# Side-chain changes in a nanobody directed at a bacterial ACT domain-containing protein

The site on this bacterial ACT domain-containing protein posed a problem of mixed chemistry. Its strands and loops placed hydrophobic side chains beside charged ones, so a binder had to cover apolar surface without burying a charge that lacked a partner. All structures and outcomes here reflect computational prediction, not laboratory measurement.

Target: MLCYIDINRIGGFFMRVEQISVLLRNEPGVLSKILGTISNGDINILGLTINETAAFGELRLIVNDTQKTRELLEKIDISHNIVKVIVVKLPDRPGELLKIASLLSDYDINIDYIYTLSSGRKFAFVVIKSWDMPATQEILLEKEIEIVSIEEILSN

Starting nanobody: QVQLQESGGGLVQAGGSLRLSCAASGTLSRFNSMGWYRQAPGKEREFVATITSSDLTAYADSVKGRFTISRDNAKNTVYLQMNSLKPEDTAVYYCAVANEFAVDNARLYDYWGQGTQVTVSS

The predicted pose of the binder on its target:
């Protein structure tokens, strides 16, 4: 047995990245108002996705300045919250996302959503939110899949 | 199939407080919207409050600042804390959940409870 100190177990939830989740009403111009507010605040959006299902949607953002973004959204009275997500660094080649999806499926873990951050490099950063985030983190670490911090995302 | 059961209703004097509970028979954390609606006699069912799977909340203007929706996924329960109650809050309160991101659109809610009566006396 390897003598292994599990630094990630000690760090616990510190291996998570903050995603801002924003409530969108089904009204013309709501998304552009939110994105415009963020842009005027000189905030870089590292990645986003939208889950739109009828009357409302959820905008999911990873940004370079979470605190400032929250302050700006509060000023325009936009409902938002922080969701802790896992971000992995994968080789930018075919089949890597399928490997993640298949792995979690083999452990009966439902994936809530997956989306990518920035492209055009040899690696992809992939956001994962599942119905069992502790189990997901444990499985990814066991399989030696690299989980990254926001600092690592910003330095690349 | 999910069954929802409301509790905590009753008779209360104006200015008083009640806490409603909605117990789900299944795993509550898998729904995108969980909410409360109410219906007074002779009126249409109206939106009260919603909480999403990301803990985003929305409230009807008539209850904002007085009511708070919350949930406890470990107990599969949604709560509605009702403070500063008024006679016009008198209604049957219904819990509802949706697979979709429903918020204030009642048509999108998949499962409904049977309701609990709240009566606010003057």
């Amino acid at each position: 047995m390897l003598c292994y100190i599990d630094i990630n177990r000690i760090g616990g939830f510190f291996m998570r990245v903050e995603q801002i989740s924003v409530l969108l009403r089904n009204e013309p111009g709501v998304l552009s108002k939110i994105l415009g507010t963020i842009s005027n605040g000189d905030i870089n959006i590292l990645g986003l996705t939208i889950n739109e299902t009828a009357a409302f949607g959820e905008l999911r953002l990873i940004v370079n300045d979470t605190q400032k973004t929250r302050e700006l959204l509060e000023k325009i009275d936009i409902s938002h919250n922080i969701v802790k997500v896992i971000v992995v660094k994968l080789p930018d080649r075919p089949g890597e996302l399928l490997k993640i999806a298949s792995l979690l499926s083999d452990y009966d873990i439902n994936i809530d959503y997956i989306y990518t951050l920035s492209s055009g490099r040899k690696f992809a950063f992939v956001v994962i939110k599942s119905w069992d985030m502790p189990a997901t983190q444990e499985i990814l670490l066991e399989k030696e899949i690299e989980i990254v911090s926001i600092e690592e995302i910003l330095s690349n | 199939q999910v069954q929802l059961q409301e509790s905590g209703g009753g008779l209360v004097q104006a200015g008083g407080s009640l806490r409603l509970s909605c117990a789900a028979s299944g795993t509550l954390s898998r729904f995108n919207s969980m909410g409360w609606y109410r219906q007074a006699p002779g009126k249409e069912r109206e939106f009260v409050a919603t909480i999403t799977s990301s803990d985003l909340t929305a409230y009807a203007d008539s209850v904002k600042g007085r009511f708070t929706i919350s949930r406890d996924n470990a107990k599969n329960t949604v709560y509605l804390q009702m403070n500063s109650l008024k006679p016009e809050d008198t209604a049957v309160y219904y819990c509802a959940v949706a697979n979709e991101f429903a918020v204030d659109n009642a048509r999108l809610y998949d499962y409904w409870g049977q309701g609990t009566q709240v009566t606010v006396s003057s």

Numbering is sequential along each chain and follows no antibody scheme. In the starting model, binder Arg30 in CDR1 lay against target Trp131. In CDR2, Ser54 hydrogen-bonded to target Glu58, Leu56 rested on the target's strands, and backbone hydrogen bonds joined Ser54 and Thr57 to target Asn81 and Ser79, respectively. In CDR3, Phe101, Val103 and Asp104 gathered around the target segment from Thr53 to Glu58, and Asp104 paired with target Arg25.

Each variant was made from, and compared with, the best design so far, called the baseline. All changes were in the binder.

## Asp55 to Gln and Phe101 to Lys

With Asp55 changed to Gln and Phe101 to Lys, predicted binding was compromised, and the baseline stood. Asp55 had only grazed target Asn81, whereas Phe101 had lain against target Thr53, Gly57 and Glu58. The variant could not be placed reliably. Lost aromatic packing was a plausible cause, although the changes were not tested separately.

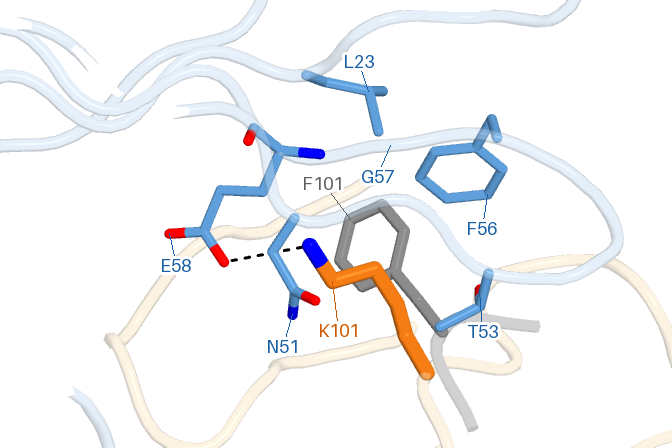
Phe101 to Lys near target Thr53, Gly57 and Glu58, with the old side chain gray, the new one orange and target residues blue. Each close-up shows one of several predicted models, with close polar atoms joined by dashes; the text counts only contacts that most of the models share.

## Ser54 to Asp and Leu56 to Ile

On changing Ser54 to Asp and Leu56 to Ile, modelled recognition deteriorated, and neither change was kept. Ser54 had hydrogen-bonded to target Glu58, while Leu56 had contacted target Ser21, Leu23, Glu58 and His80. No dependable pose emerged, but Asp would have set a negative charge beside target Glu58, suggesting repulsion.

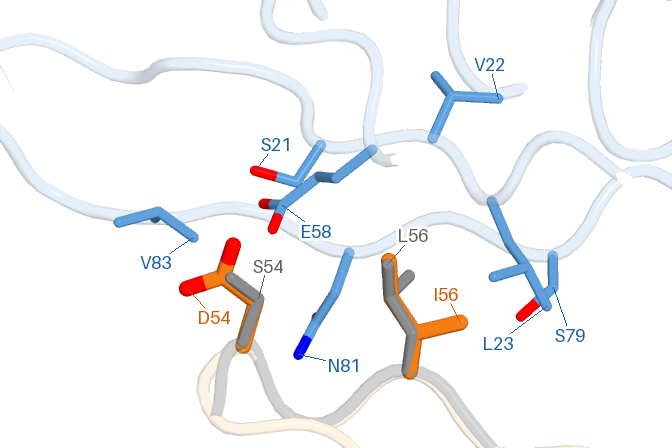
Ser54 to Asp and Leu56 to Ile, overlaid on the earlier pose, with target Ser21, Leu23, Glu58 and Asn81.

## Ala102 to Val and Asp104 to Ile

The variant combining Ala102 to Val with Asp104 to Ile was predicted to reduce affinity and was discarded. Ala102 had brushed target Ala55, and Asp104 had formed a salt bridge with target Arg25 while leaning on target Phe56. Ile could not sustain that charge pair, which may explain the loss, though the new arrangement was uncertain.

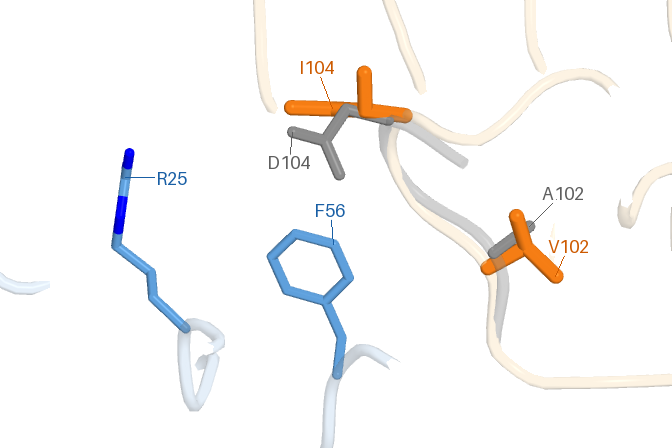
Ala102 to Val and Asp104 to Ile beside target Arg25 and Phe56.

## Leu56 to Arg and Asp104 to Ile

The binding prediction for Leu56 to Arg with Asp104 to Ile was a loss, leaving the baseline in place. A long cation replaced the leucine that had covered target Leu23, and target Arg25 again lost its acidic partner. Either could have been costly, and no credible pose was available to distinguish them.

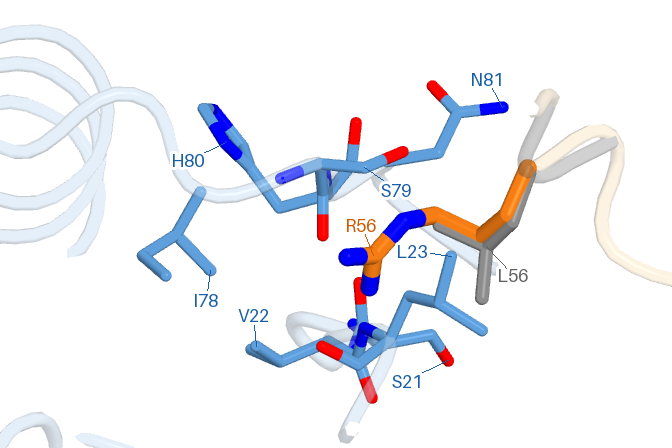
Leu56 to Arg, overlaid on the earlier pose, with target Ser21, Leu23 and His80.

## Arg30 to Tyr and Val103 to Lys

The computed effect of Arg30 to Tyr and Val103 to Lys on binding was a reduction, and both were dropped. Arg30 had rested on target Trp131, and Val103 on target Phe56. The new contacts were unresolved. Tyr may have forfeited a cation–aromatic attraction, while Lys replaced a compact apolar group with a flexible, charged one.

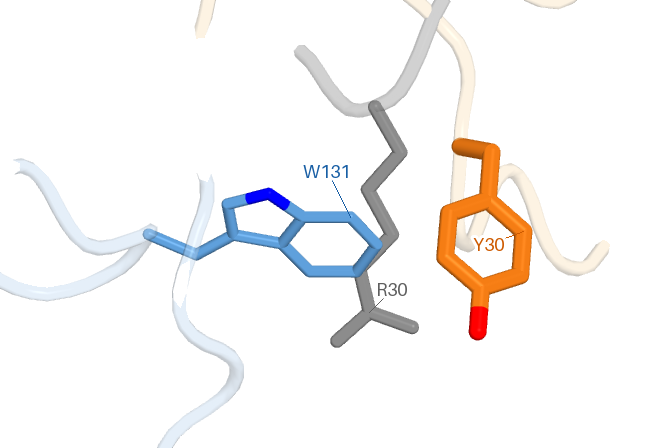
Arg30 to Tyr, overlaid on the earlier pose, with target Trp131.

## Arg30 to Trp and Leu56 to Tyr

With Arg30 changed to Trp and Leu56 to Tyr, binding was predicted to suffer, so the baseline remained. Aromatic rings replaced the side chains that had met target Trp131 and the strand surface around target Leu23. The model found no convincing placement, perhaps because rigid rings fitted these surfaces poorly.

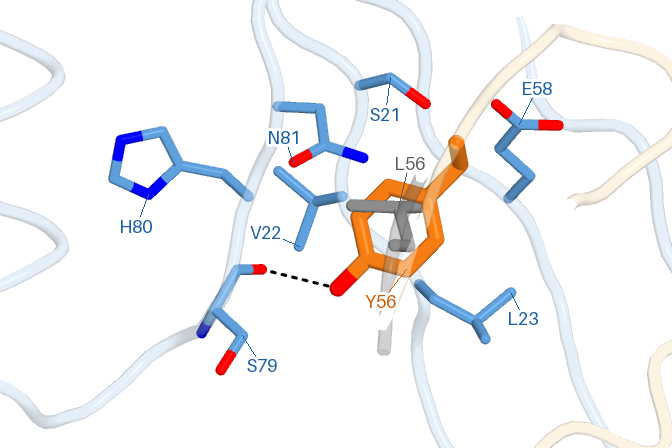
Leu56 to Tyr among target Ser21, Leu23, Glu58 and His80.

## Ser54 to Gln and Val103 to Arg

On changing Ser54 to Gln and Val103 to Arg, predicted recognition declined, and the variant was set aside. Its pose was uncertain. Gln may have been too long to reproduce the serine's hydrogen bond to target Glu58, and Arg brought charge to an apolar contact with target Phe56.

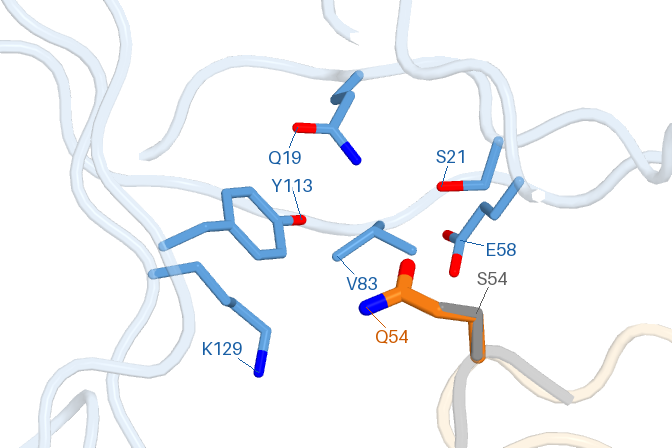
Ser54 to Gln, overlaid on the earlier pose, with target Ser21, Glu58 and Val83.

## Arg30 to Gln and Asn105 to Ile

The variant carrying Arg30 to Gln and Asn105 to Ile lowered predicted affinity and was not retained. Asn105 in CDR3 had scarcely reached target Ala55, so loss of the arginine's contact with target Trp131 seemed the likelier cause. No reliable structure supported that inference.

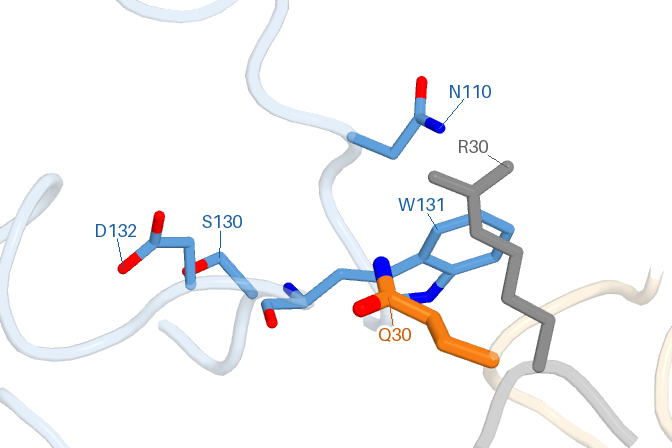
Arg30 to Gln, overlaid on the earlier pose, with target Ser130, Trp131 and Asp132.

## Ser54 to Thr and Asp104 to Tyr

The binding prediction for Ser54 to Thr with Asp104 to Tyr was a loss, and the baseline was kept. Thr preserved a hydroxyl for target Glu58 but added a methyl group, while Tyr removed the charge facing target Arg25. The complex was poorly defined, with the missing salt bridge a possible reason.

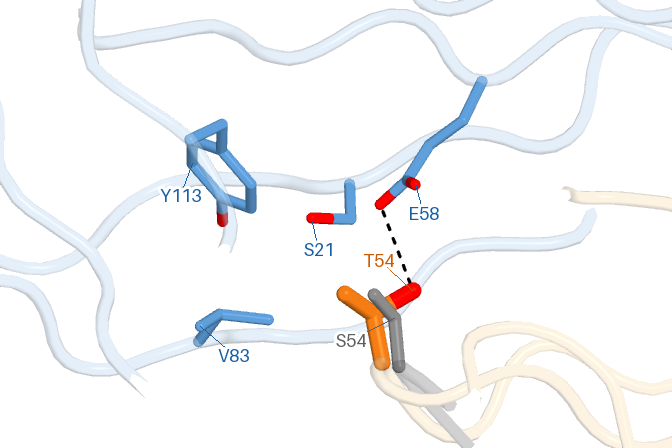
Ser54 to Thr near target Ser21, Glu58, Val83 and Tyr113.

## Phe101 to Arg and Asp104 to Asn

The modelled effect of Phe101 to Arg and Asp104 to Asn was weaker binding, and neither was adopted. Arg replaced the ring that had met target Thr53, Gly57 and Glu58. Asn kept the shape of Asp but could form no salt bridge with target Arg25. Without a trustworthy pose, their contributions remained unclear.

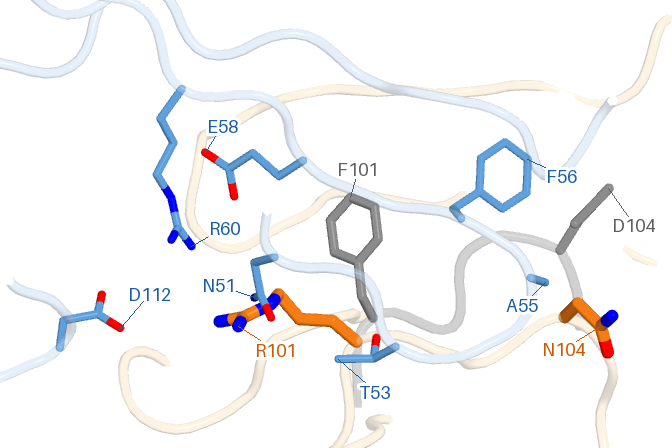
Phe101 to Arg and Asp104 to Asn, overlaid on the earlier pose, with target Thr53, Phe56 and Glu58.

## Leu56 to Ile and Phe101 to Gly

With Leu56 changed to Ile and Phe101 to Gly, predicted binding improved, and this variant became the baseline. Ile56 kept the leucine's partners and added target Val22 and Ser79. Gly101 gave up the ring's packing and a backbone hydrogen bond to target Thr53, only skimming that loop.

The pose shifted, bringing binder Thr52 against target Phe56, while binder Asp104 lost its packing there. Removing the ring may have let CDR2 settle more favorably on the strands, but neither change was isolated.

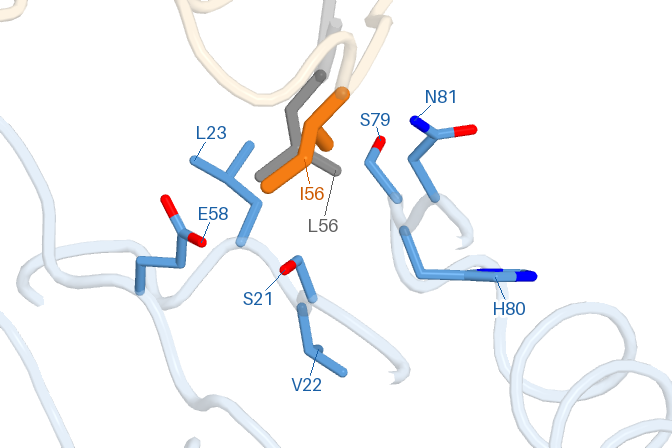
Leu56 to Ile among target Ser21, Val22, Leu23, Ser79 and His80.

## Asn32 to Gln and Ile56 to Val

On changing Asn32 to Gln and Ile56 to Val, modelled recognition deteriorated sharply, and both were rejected. Asn32 in CDR1 had lightly touched target Thr53 and Phe56. The variant had no dependable placement. Val, one carbon smaller than Ile, may have underfilled the strand contact, or Gln may have crowded the target loop.

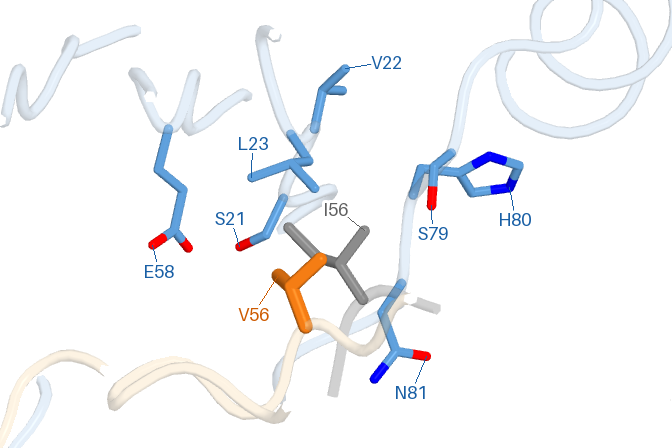
Ile56 to Val near target Val22, Leu23 and His80.

## Asp55 to Ser and Ile56 to Asn

The variant pairing Asp55 to Ser with Ile56 to Asn greatly reduced predicted affinity and was discarded. Asp55 had been marginal against target Asn81, whereas Ile56 had packed broadly across the strands. Burying a polar amide beside target Leu23 was probably unfavorable, although the new contacts could not be established.

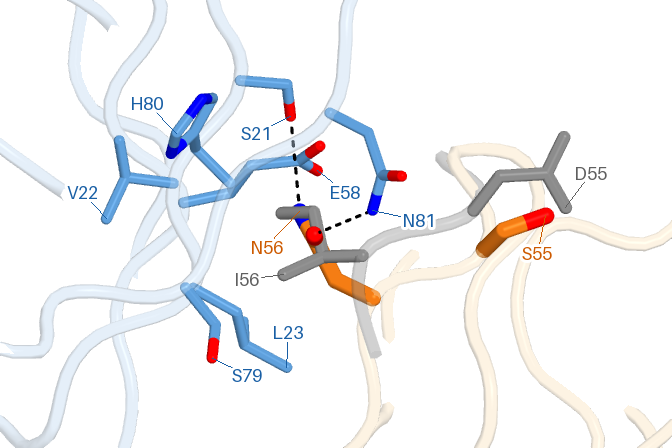
Asp55 to Ser and Ile56 to Asn with target Leu23, His80 and Asn81.

## Ile56 to Leu and Ala58 to Ser

The binding prediction for Ile56 to Leu with Ala58 to Ser was a loss, so Ile and Ala stayed. Leu56 retained most of the strand contacts but no longer packed against target Ser79. Binder position 58 remained peripheral, grazing target Ser79 as Ala and target Arg25 as Ser. This suggested, without proving, that the branching of Ile fitted better.

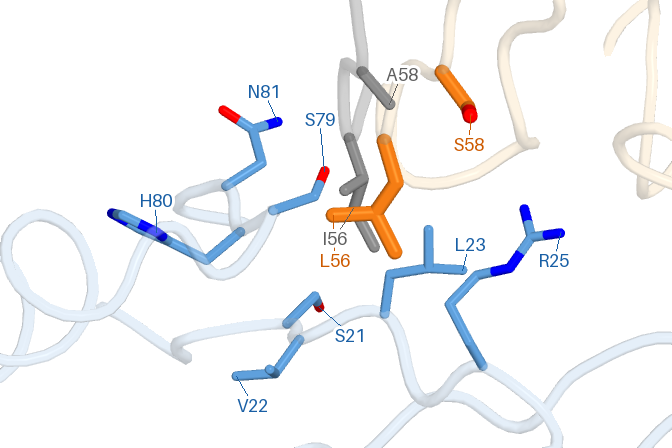
Ile56 to Leu and Ala58 to Ser with target Leu23, Arg25 and Ser79.

## Val103 to Gly and Arg107 to Gly

The computed effect of Val103 to Gly and Arg107 to Gly on binding was a large reduction, and the baseline held. Val103 had covered target Phe56, while Arg107 had no consistent target partner. No clear pose resulted. Besides removing an apolar contact, the glycines may have made CDR3 too flexible.

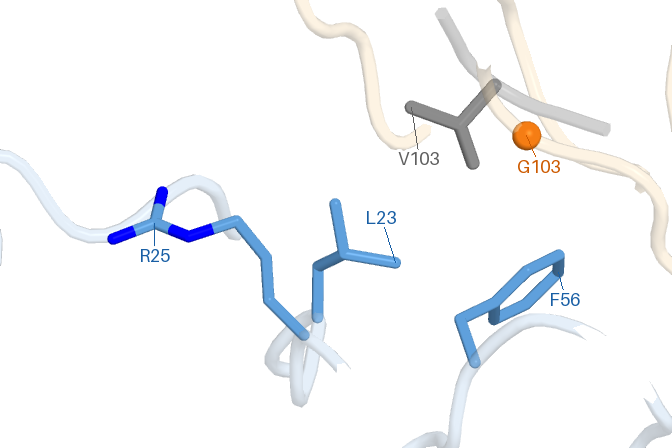
Val103 to Gly beside target Leu23, Arg25 and Phe56.

## Thr52 to Val and Val103 to Tyr

With Thr52 changed to Val and Val103 to Tyr, predicted binding was severely compromised, and neither was kept. Both original residues had contacted target Phe56, from CDR2 and CDR3 respectively. The variant's geometry was uncertain, but Tyr may have overcrowded that ring, or the threonine hydroxyl may have mattered.

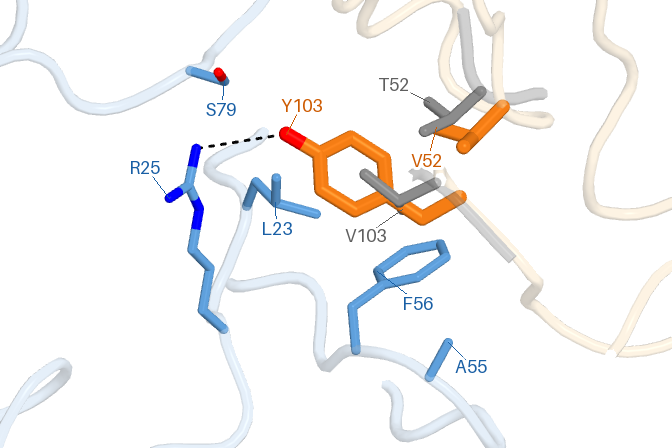
Thr52 to Val and Val103 to Tyr around target Leu23, Arg25 and Phe56.

## Ile56 to Thr and Asp104 to Glu

On changing Ile56 to Thr and Asp104 to Glu, predicted recognition fell steeply, leaving the baseline unchanged. Thr kept the branching of Ile but offered the strands less apolar surface. Glu kept the charge that had paired with target Arg25 but extended its reach. Either could have spoiled the fit, and no reliable pose settled which.

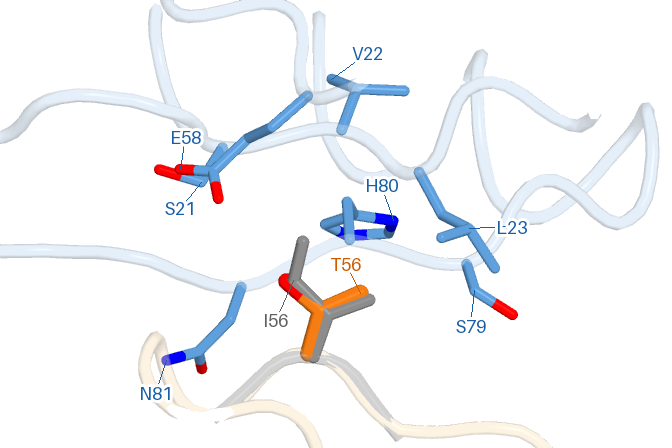
Ile56 to Thr, overlaid on the earlier pose, with target Val22, Leu23 and Ser79.

## Thr57 to Glu and Gly101 to Leu

The variant combining Thr57 to Glu with Gly101 to Leu greatly enhanced predicted affinity and became the baseline. Glu57 preserved the backbone hydrogen bond to target Ser79. Where Gly had made only glancing contact, Leu101 nestled against target Leu23, Phe56 and Gly57, while binder Thr52 ceased packing against target Phe56. Better coverage of this hydrophobic patch was a plausible explanation, although Glu57 may also have contributed.

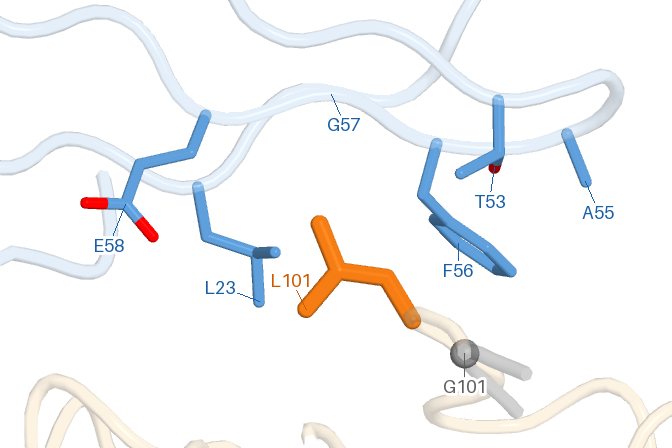
Gly101 to Leu among target Leu23, Phe56 and Gly57.

## The final design: Leu56 to Ile, Thr57 to Glu and Phe101 to Leu

Best design overall: QVQLQESGGGLVQAGGSLRLSCAASGTLSRFNSMGWYRQAPGKEREFVATITSSDIEAYADSVKGRFTISRDNAKNTVYLQMNSLKPEDTAVYYCAVANELAVDNARLYDYWGQGTQVTVSS

This design was predicted to bind far better than the start, with a confidently modelled interface. In that model, binder Val103 reached target Leu23 as well as Phe56, and the binder's framework Lys64 formed a salt bridge with target Asp77.

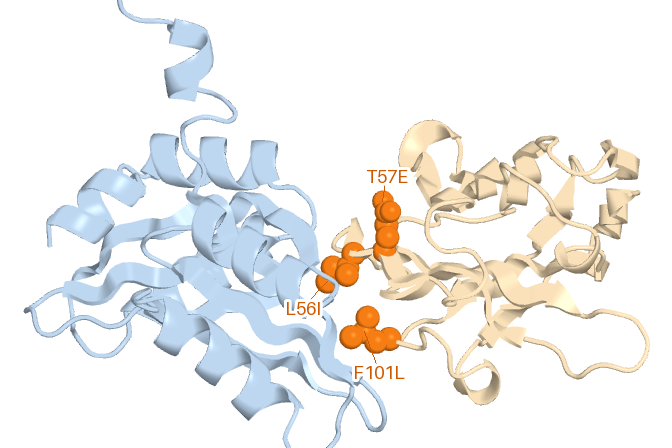
The final complex, with the target pale blue, the binder pale orange and side chains that differ from the start as orange spheres.

## What the target asks of a binder

The predictions favored medium-sized aliphatic side chains around target Leu23 and Phe56: Ile at binder position 56, Leu at 101 and Val at 103. Around that core, the best binder kept Ser54 for target Glu58, Asp104 for target Arg25, Arg30 for target Trp131 and Lys64 for target Asp77. Backbone hydrogen bonds at binder positions 54 and 57 secured CDR2, with Glu accommodated at 57.

Because changes always came in pairs, preferences at single positions remained inferences. On that footing, the predictions argued against smaller, polar, charged or aromatic residues at binder position 56, positive charge at 101 or 103, and Gly or Tyr at 103. They also disfavored every variant that replaced binder Arg30, Ser54 or Asp104, even those using close relatives such as Thr for Ser or Glu for Asp.